User: The target is the error-prone repair protein UmuD from Gammaproteobacteria: MDLNAHCVSHPAATFYLRAEGESMTGVGIFPGDLLVVDKSLTPRHGDVVIALLDGGFTVKTLQLKPRLRLLPANPAFAPIDPSMSLSLELFGVVTHVIGNLRQRDGHSAR

The starting binder is an antibody Fv: VH: EVQLLESGGGLVQPGGSLRLSCAASGLKLSDYSLTWVRQAPGKGLEWVSGISPDGSYTYYADSVKGRFTISRDNSKNTLYLQMNSLRAEDTAVYYCAKASLDASDRGYWGQGTLVTVSS VL: DIQMTQSPSSLSASVGDRVTITCRSSQGIGFILAWYQQKPEKAPQSLIYAASYLQSGVPSRFSGSGSGTDFTLTISNLQPEDFATYYCQQLYVLPLTFGGGTKVEIK

The two are predicted to dock like this:
């Protein structure tokens, strides 16, 4: 199985980012995981997105209803209200997570 | 009821200075990014400057960069725009606004204050 | 800077008509676009956020659509109070540029 053929629908629009922090562990994204990001997709309600805010890049769940917010998947973290930022660049949609089980620090599912 | 009220506009000579204020009631400004938007007579809207909730991040349109300074005093619930080296093309109604990214009823605009720069 | 091009610059329509206003960005902005209504000598008011979501209190005859570079504001069943100038604004990257405006006149 060619993993690129399986995971990558739009090769020219696909980027890979290393996850940092623990705000998305509730959807199976852990520090050090590789995120497959598709810039060609239009983000929808419930998508996991890479967003650029005034303070830098973040990975969050996009909420469009009842209002625009960026949600963590970890109760230790607060939602981000985009009105606290001047602009909101949605870099891309996270379509796949690739974890390395030998290199995770043993905090999975916490 | 939420109100944003601009003040400090008036007639000024080219090269002069003005300081605009935007005072809020019914809304805690420290929770929001804020902007100044201007509209020259008979023209469209032009974004001027914006500031983050704690004031740590600011941004300016190229047309005003180096001449205008946005600031806020969250203890007074007030937004400011210091305008220096004014030019005739700065003549406009200046609005303060709460950032429009959040779609709730919390998107608010002031009534505007007129700045006239006459040569 | 992202340029926002609105068309038409003005239009005339009758009460009850369906009116369509377009906004095109010079580069992709996803769906991070707002629409505003401005009546003469008044401040703008928010109509639509995120390209297609109505602000609270906005009549359902207003609708927005689009993503990427091409966006549309539609007013169905045009009413006398809809006489105004309409602006789009992208909020994707700084500076947060506006379209040139569309003046809607009722005959």
């Amino acid at each position: 199985m060619d993993l690129n053929a399986h995971c990558v629908s739009h090769p020219a629009a696909t980027f890979y980012l290393r996850a940092e922090g623990e705000s998305m562990t509730g959807v199976g994204i852990f520090p050090g995981d590789l995120l497959v990001v598709d810039k060609s997709l239009t983000p929808r309600h419930g998508d996991v997105v890479i967003a650029l805010l005034d303070g830098g890049f973040t990975v969050k769940t996009l909420q469009l209803k009842p209002r625009l917010r960026l949600l963590p998947a970890n109760p230790a973290f607060a939602p981000i209200d985009p009105s606290m930022s001047l602009s909101l660049e949605l870099f891309g949609v996270v379509t796949h997570v690739i974890g390395n089980l030998r290199q995770r620090d043993g905090h999975s599912a916490r | 009821e939420v109100q944003l009220l601009e003040s400090g506009g008036g007639l000024v000579q080219p090269g002069g200075s003005l300081r605009l204020s935007c005072a809020a009631s019914g809304l805690k400004l420290s929770d929001y990014s804020l902007t100044w938007v201007r509209q020259a007579p008979g023209k469209g809207l032009e974004w001027v400057s914006g500031i983050s909730p704690d004031g740590s991040y600011t941004y300016y349109a190229d047309s005003v960069k180096g001449r205008f300074t946005i600031s806020r005093d969250n203890s007074k619930n007030t937004l400011y725009l210091q305008m220096n080296s004014l030019r005739a093309e700065d003549t406009a109604v200046y609005y303060c606004a709460k950032a429009s990214l959040d779609a709730s009823d919390r998107g608010y605009w002031g009534q505007g204050t007129l700045v006239t720069v006459s040569s | 800077d992202i340029q926002m091009t609105q068309s038409p610059s003005s239009l005339s329509a009758s009460v009850g008509d369906r009116v369509t206003i377009t906004c095109r960005s010079s580069q992709g902005i996803g769906f991070i676009l707002a629409w505003y209504q401005q009546k003469p000598e008044k401040a703008p008011q928010s109509l639509i956020y995120a390209a297609s979501y109505l602000q609270s209190g906005v009549p359902s005859r207003f609708s927005g659509s689009g993503s990427g570079t091409d966006f549309t504001l539609t007013i169905s069943n045009l009413q006398p109070e809809d006489f105004a100038t309409y602006y789009c604004q992208q909020l994707y990257v700084l500076p947060l540029t506006f379209g040139g405006g569309t003046k809607v006149e009722i005959k």

Where does it sit?

Reply: It covers the target's P82 to L90, a short helix and a loop leading into a strand, along with a neighbouring patch around L64 and P66. Binder residues carry HC or LC for heavy or light chain, and unprefixed residues are the target's. Numbering is sequential along each chain. All structures and outcomes here are computed predictions, with no experimental confirmation.

User: What do HC S33Y and HC P53V do together?

Reply: HC S33, in CDR-H1, lies against S85 and L86 and hydrogen-bonds to the backbone from S83 to S85. HC P53, in CDR-H2, touches M84. The mutant is predicted to bind worse, so the start remains the baseline. Both new residues touch M84, but the bonds to S83 and S85 disappear, and HC Y57 leaves D54 and L86. The tyrosine may be too bulky, though neither replacement is isolated.

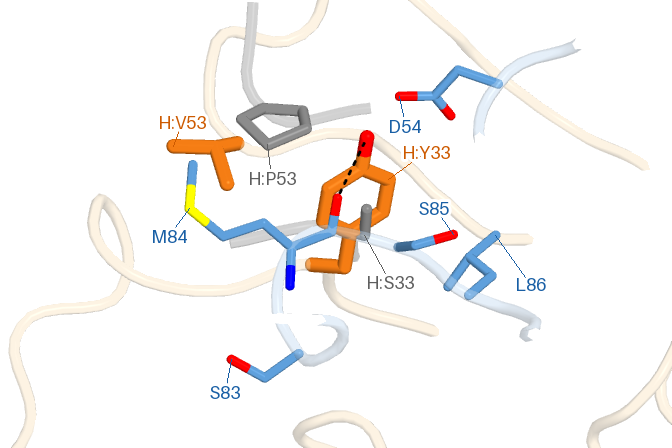
HC S33Y and HC P53V near D54 and S83 to L86, with old side chains gray, new ones orange and target residues blue. Each close-up shows one of several predicted models, with close polar atoms joined by dashes; only those that persist from model to model count as bonds in the text.

User: And HC S33A alone?

Reply: This removes the serine hydroxyl beside M84 and S85. Predicted binding is improved, and the mutant becomes the baseline. Alanine gives up the hydrogen bonds to those residues but keeps the backbone bond to S83 and the contacts with S85 and L86. Perhaps the hydroxyl's bonds do not repay the cost of taking it out of water.

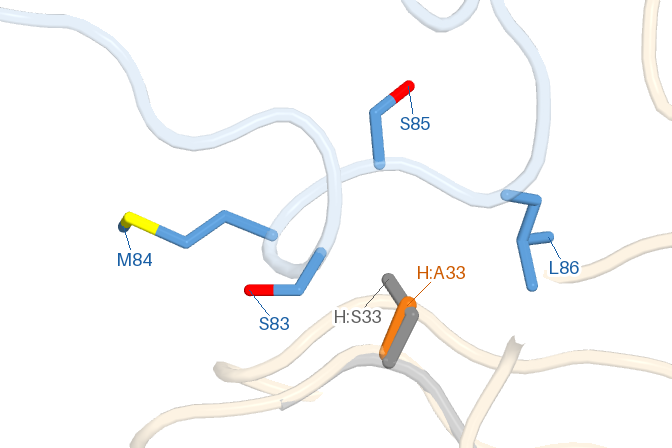
HC S33A beside S83, M84, S85 and L86.

User: What about HC Y57I with LC Y53S?

Reply: HC Y57, in CDR-H2, rests against D54 and L86, and LC Y53, in CDR-L2, against L64 and K65. Predicted binding is essentially unchanged, and the baseline stays. The isoleucine keeps only D54, the serine has no lasting contact, and LC Y49 loses its bond to P66. Neither ring seems essential.

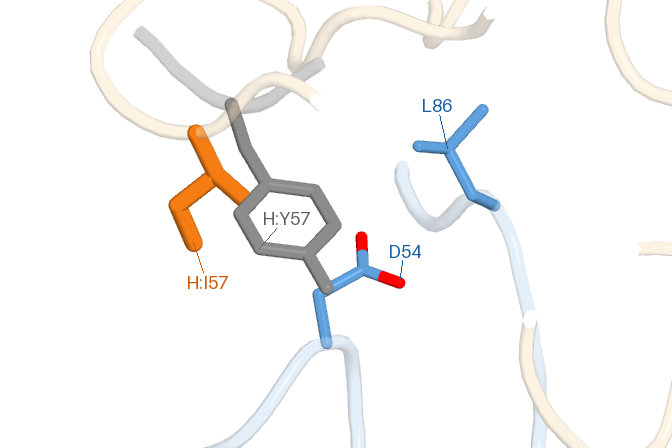
HC Y57I with D54 and L86.

User: How does LC Y53I fare?

Reply: It swaps the ring on L64 and K65 for a branched side chain. The mutant scores about level with the baseline and is not kept. Isoleucine only grazes L64, and LC Y49 again loses P66, while HC D102 gains a salt bridge to R67. These changes may offset each other.

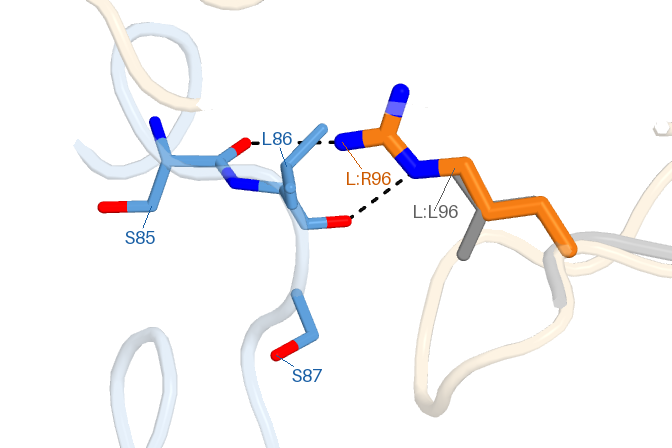
LC L96R with S85, L86 and S87.

User: Before going on, what about LC L96R, which comes between those last two mutants?

Reply: LC L96, in CDR-L3, contacts S87. On that same baseline, the replacement is predicted to weaken binding greatly and is dropped. The binder cannot be placed reliably, so contacts offer no explanation. A long, charged side chain may be hard to accommodate in this setting.

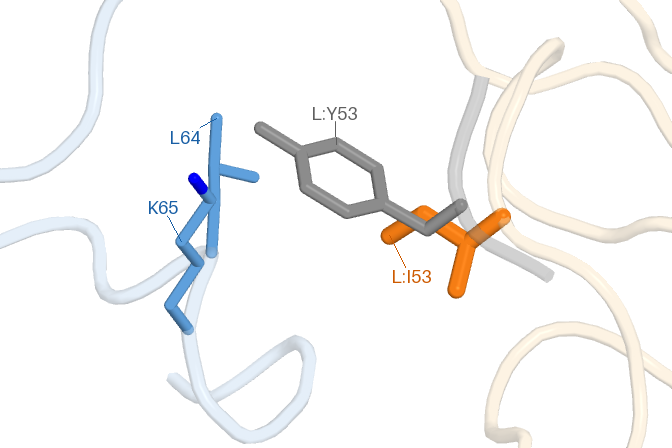
LC Y53I with L64 and K65.

User: What happens with HC Y32L and HC L101Y?

Reply: HC Y32, in CDR-H1, touches S83, and HC L101, in CDR-H3, touches P82. The pair is predicted to strengthen binding, and both are carried forward. HC L32 only brushes S83, while HC Y101 keeps P82, leans on L68 and forms a backbone hydrogen bond with it. HC D102 gains a salt bridge to R67. A better-seated CDR-H3 is a plausible reason, but the credit belongs to the pair.

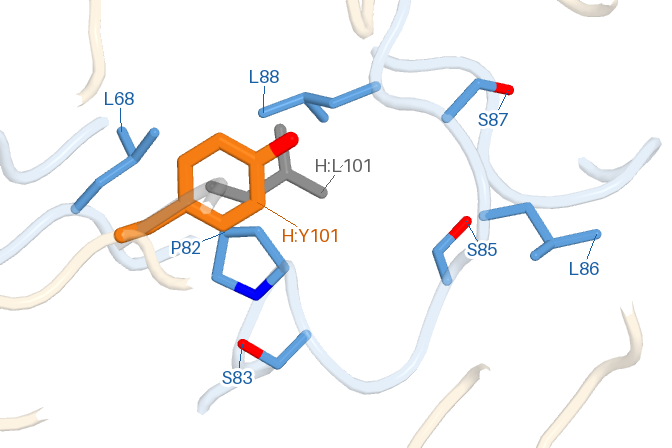
HC L101Y among L68, P82, S83 and S85 to L88.

User: What does LC L96R do on this baseline?

Reply: The leucine still contacts S87. Predicted binding is reduced, and leucine stays. The arginine now lies against L86 and hydrogen-bonds to the backbone of S85 and L86, but those bonds may not cover the cost of partly burying a charge.

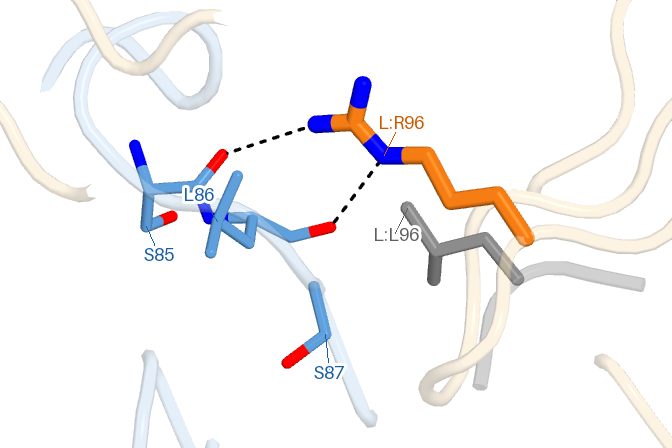
LC L96R beside S85, L86 and S87.

User: And HC G50E with LC Y53R?

Reply: HC G50, in CDR-H2, skims L86, and LC Y53 is now only lightly on L64. The mutant scores far below the baseline and is set aside. Its position on the target is uncertain. Glutamate may not fit where glycine sits, or arginine may be repelled by K65 and R67.

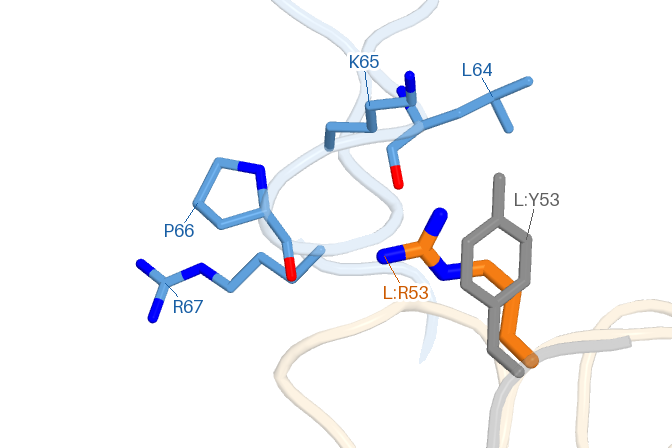
LC Y53R laid onto the earlier design's pose, near L64 to R67.

User: What about HC I51Y with LC I32W?

Reply: HC I51, in CDR-H2, has a glancing contact with L86, while LC I32, in CDR-L1, nestles against L88 and L90. This mutant is predicted to bind much worse and is not kept. No dependable arrangement emerges. Either large ring could crowd its surroundings.

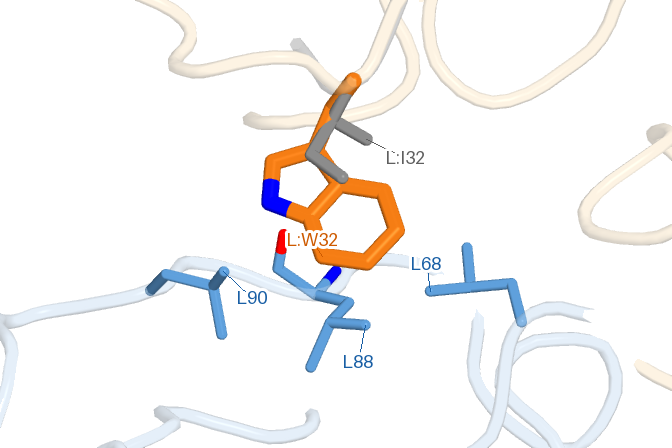
LC I32W with L68, L88 and L90.

User: How do LC Y92M and LC L96R fare together?

Reply: LC Y92, in CDR-L3, lies against E89 and hydrogen-bonds to the backbone of E89 and L90, and LC L96 contacts S87. The mutant scores above the baseline and replaces it. Methionine stays against E89 and makes its backbone bond with L88, while arginine again bonds to the backbone of S85 and L86. Since LC L96R alone lowers predicted binding on the same baseline, methionine makes the difference, perhaps by letting the loop settle around the arginine. Its effect without the arginine is unknown.

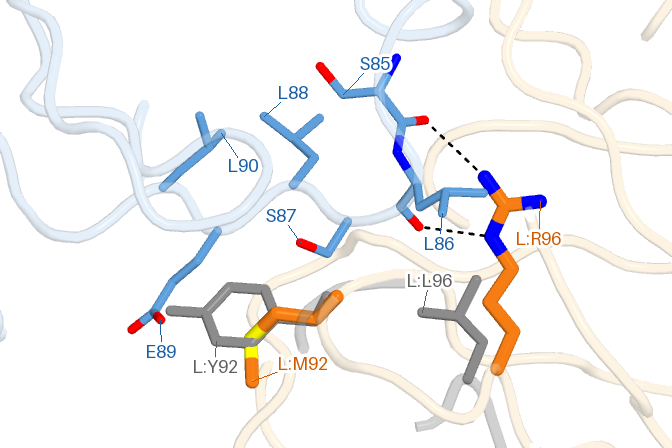
LC Y92M and LC L96R along S85 to L90.

User: What does HC A33S do here?

Reply: HC A33 has a backbone bond to S83 and touches M84, S85 and L86. Restoring serine is predicted to weaken binding sharply, so alanine stays. There is no trustworthy placement to inspect, but the result fits the idea that this spot prefers a small, nonpolar side chain.

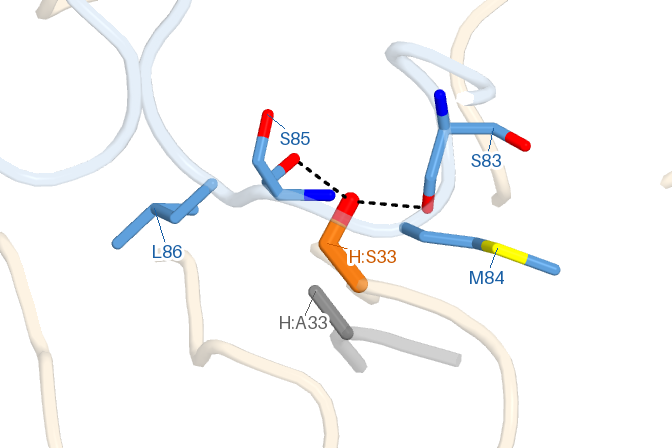
HC A33S beside S83 to L86.

User: And HC S104G?

Reply: HC S104, in CDR-H3, just reaches R67. Predicted binding is greatly reduced, and the baseline holds. Glycine grazes P66 and R67, while HC Y57 loses D54 and LC I32 loses L88. The local contacts do not explain so large a drop, though glycine may loosen the loop.

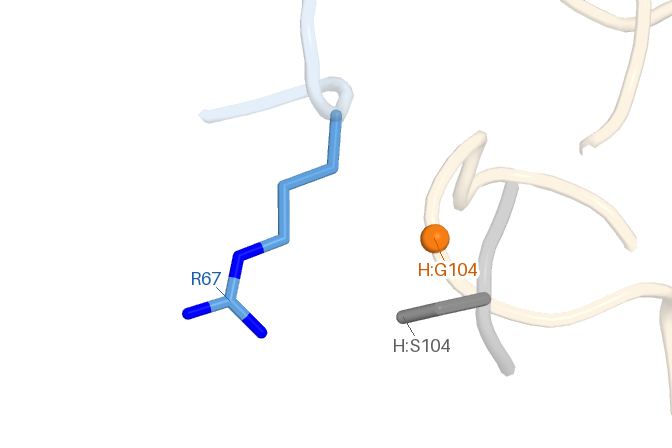
HC S104G next to R67.

User: What about HC D102Y with LC I32T?

Reply: HC D102, in CDR-H3, now forms salt bridges with R67 and R69, and LC I32 sits against L88 and L90. The mutant scores far below the baseline and is dropped. Its binding mode is unresolved. Losing the negative charge by the arginines, or adding polarity by the leucines, could each be responsible.

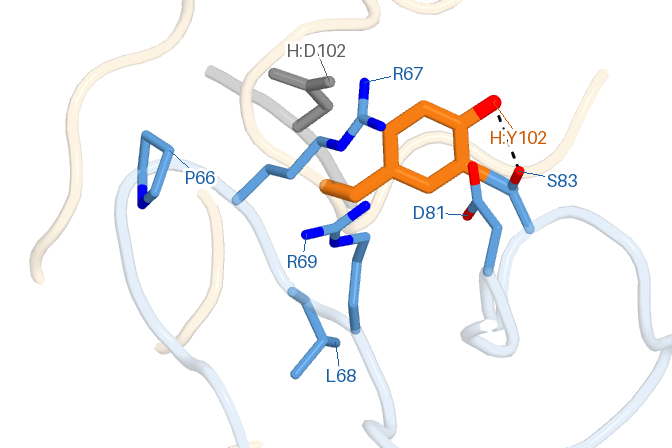
HC D102Y with P66 to R69, D81 and S83.

User: What happens with HC Y101H and LC F31H?

Reply: HC Y101 touches L68, P82 and S83, and LC F31, in CDR-L1, lies among T42, P43, L64 and L90. The pair is predicted to bind far worse and is not kept. The binder shifts: HC H101 bonds to the backbone of S85 and L86, LC H31 finds no stable partner, and the backbone bonds from HC A33 to S83 and HC A103 to P66 are lost. Histidine may be too small and polar for one or both patches.

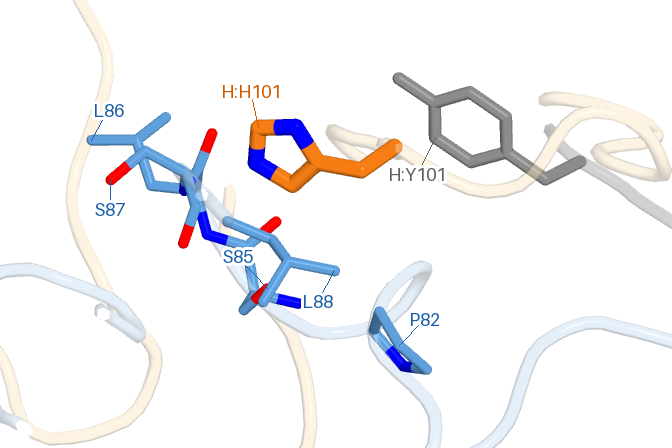
HC Y101H near P82 and S85 to L88, with the old binder laid onto the new pose.

User: How does LC M92F fare?

Reply: LC M92 touches E89 and has a backbone bond to L88. Predicted binding falls steeply, so methionine remains. Phenylalanine keeps both interactions and adds a backbone bond to E89 and contact with L90, but HC A103 loses its bond to P66 and LC F31 leaves T42. As with tyrosine here, a rigid ring may fit poorly when LC R96 is present.

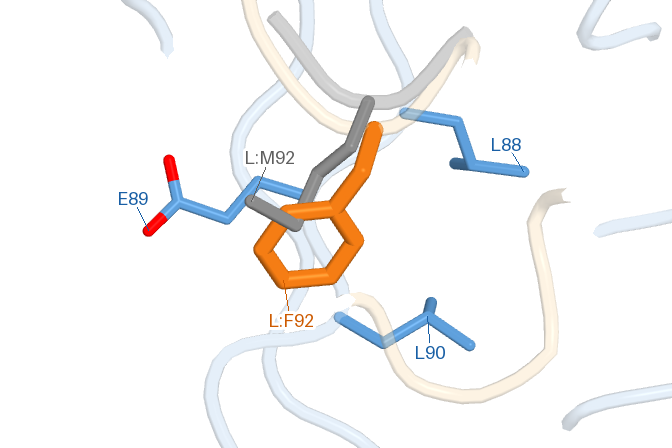
LC M92F with L88, E89 and L90.

User: And LC Y53K with LC L91F?

Reply: LC Y53 rests on L64, and LC L91, in CDR-L3, pairs with the backbone of L88. These replacements are predicted to weaken binding greatly and are discarded. Phenylalanine keeps that bond and lysine brushes L64 and K65, but CDR-H3 loses its backbone bonds to P66 and L68. The ring may displace that loop, or lysine may be unwelcome near K65.

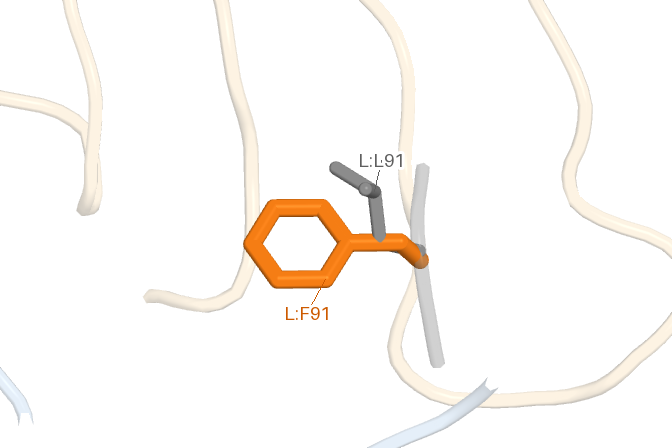
LC L91F, with no target residue close enough to be drawn.

User: Which design is best overall?

Reply: The baseline carrying HC Y32L, HC S33A, HC L101Y, LC Y92M and LC L96R. It is predicted to bind far better than the start, and its modelled interface is confident.

Its sequence is: VH: EVQLLESGGGLVQPGGSLRLSCAASGLKLSDLALTWVRQAPGKGLEWVSGISPDGSYTYYADSVKGRFTISRDNSKNTLYLQMNSLRAEDTAVYYCAKASYDASDRGYWGQGTLVTVSS VL: DIQMTQSPSSLSASVGDRVTITCRSSQGIGFILAWYQQKPEKAPQSLIYAASYLQSGVPSRFSGSGSGTDFTLTISNLQPEDFATYYCQQLMVLPRTFGGGTKVEIK

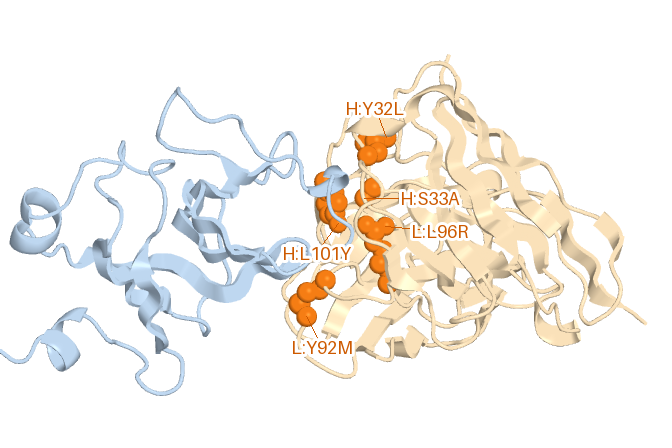
The whole final complex, with the target pale blue, the binder pale orange and side chains that differ from the start as orange spheres.

User: What does this target want from a binder?

Reply: The predictions favor hydrogen bonds to the target's backbone along S83 to L88 and at P66 and L68, supported by nonpolar contacts. They favor a small, nonpolar alanine at HC 33 and a flexible methionine at LC 92 when arginine occupies LC 96. On the evidence of paired replacements, they also favor tyrosine at HC 101 with leucine at HC 32, an acid at HC 102 facing R67 and R69, and hydrophobic side chains at LC 31 and LC 32 against L64, L88 and L90. The rings at HC 57 and LC 53 appear dispensable.

The predictions disfavor serine at HC 33, glycine at HC 104, and an aromatic ring at LC 92 alongside LC R96. Less certainly, they argue against extra bulk at HC 33, HC 50, HC 51, LC 32 or LC 91, and against positive charge at LC 53.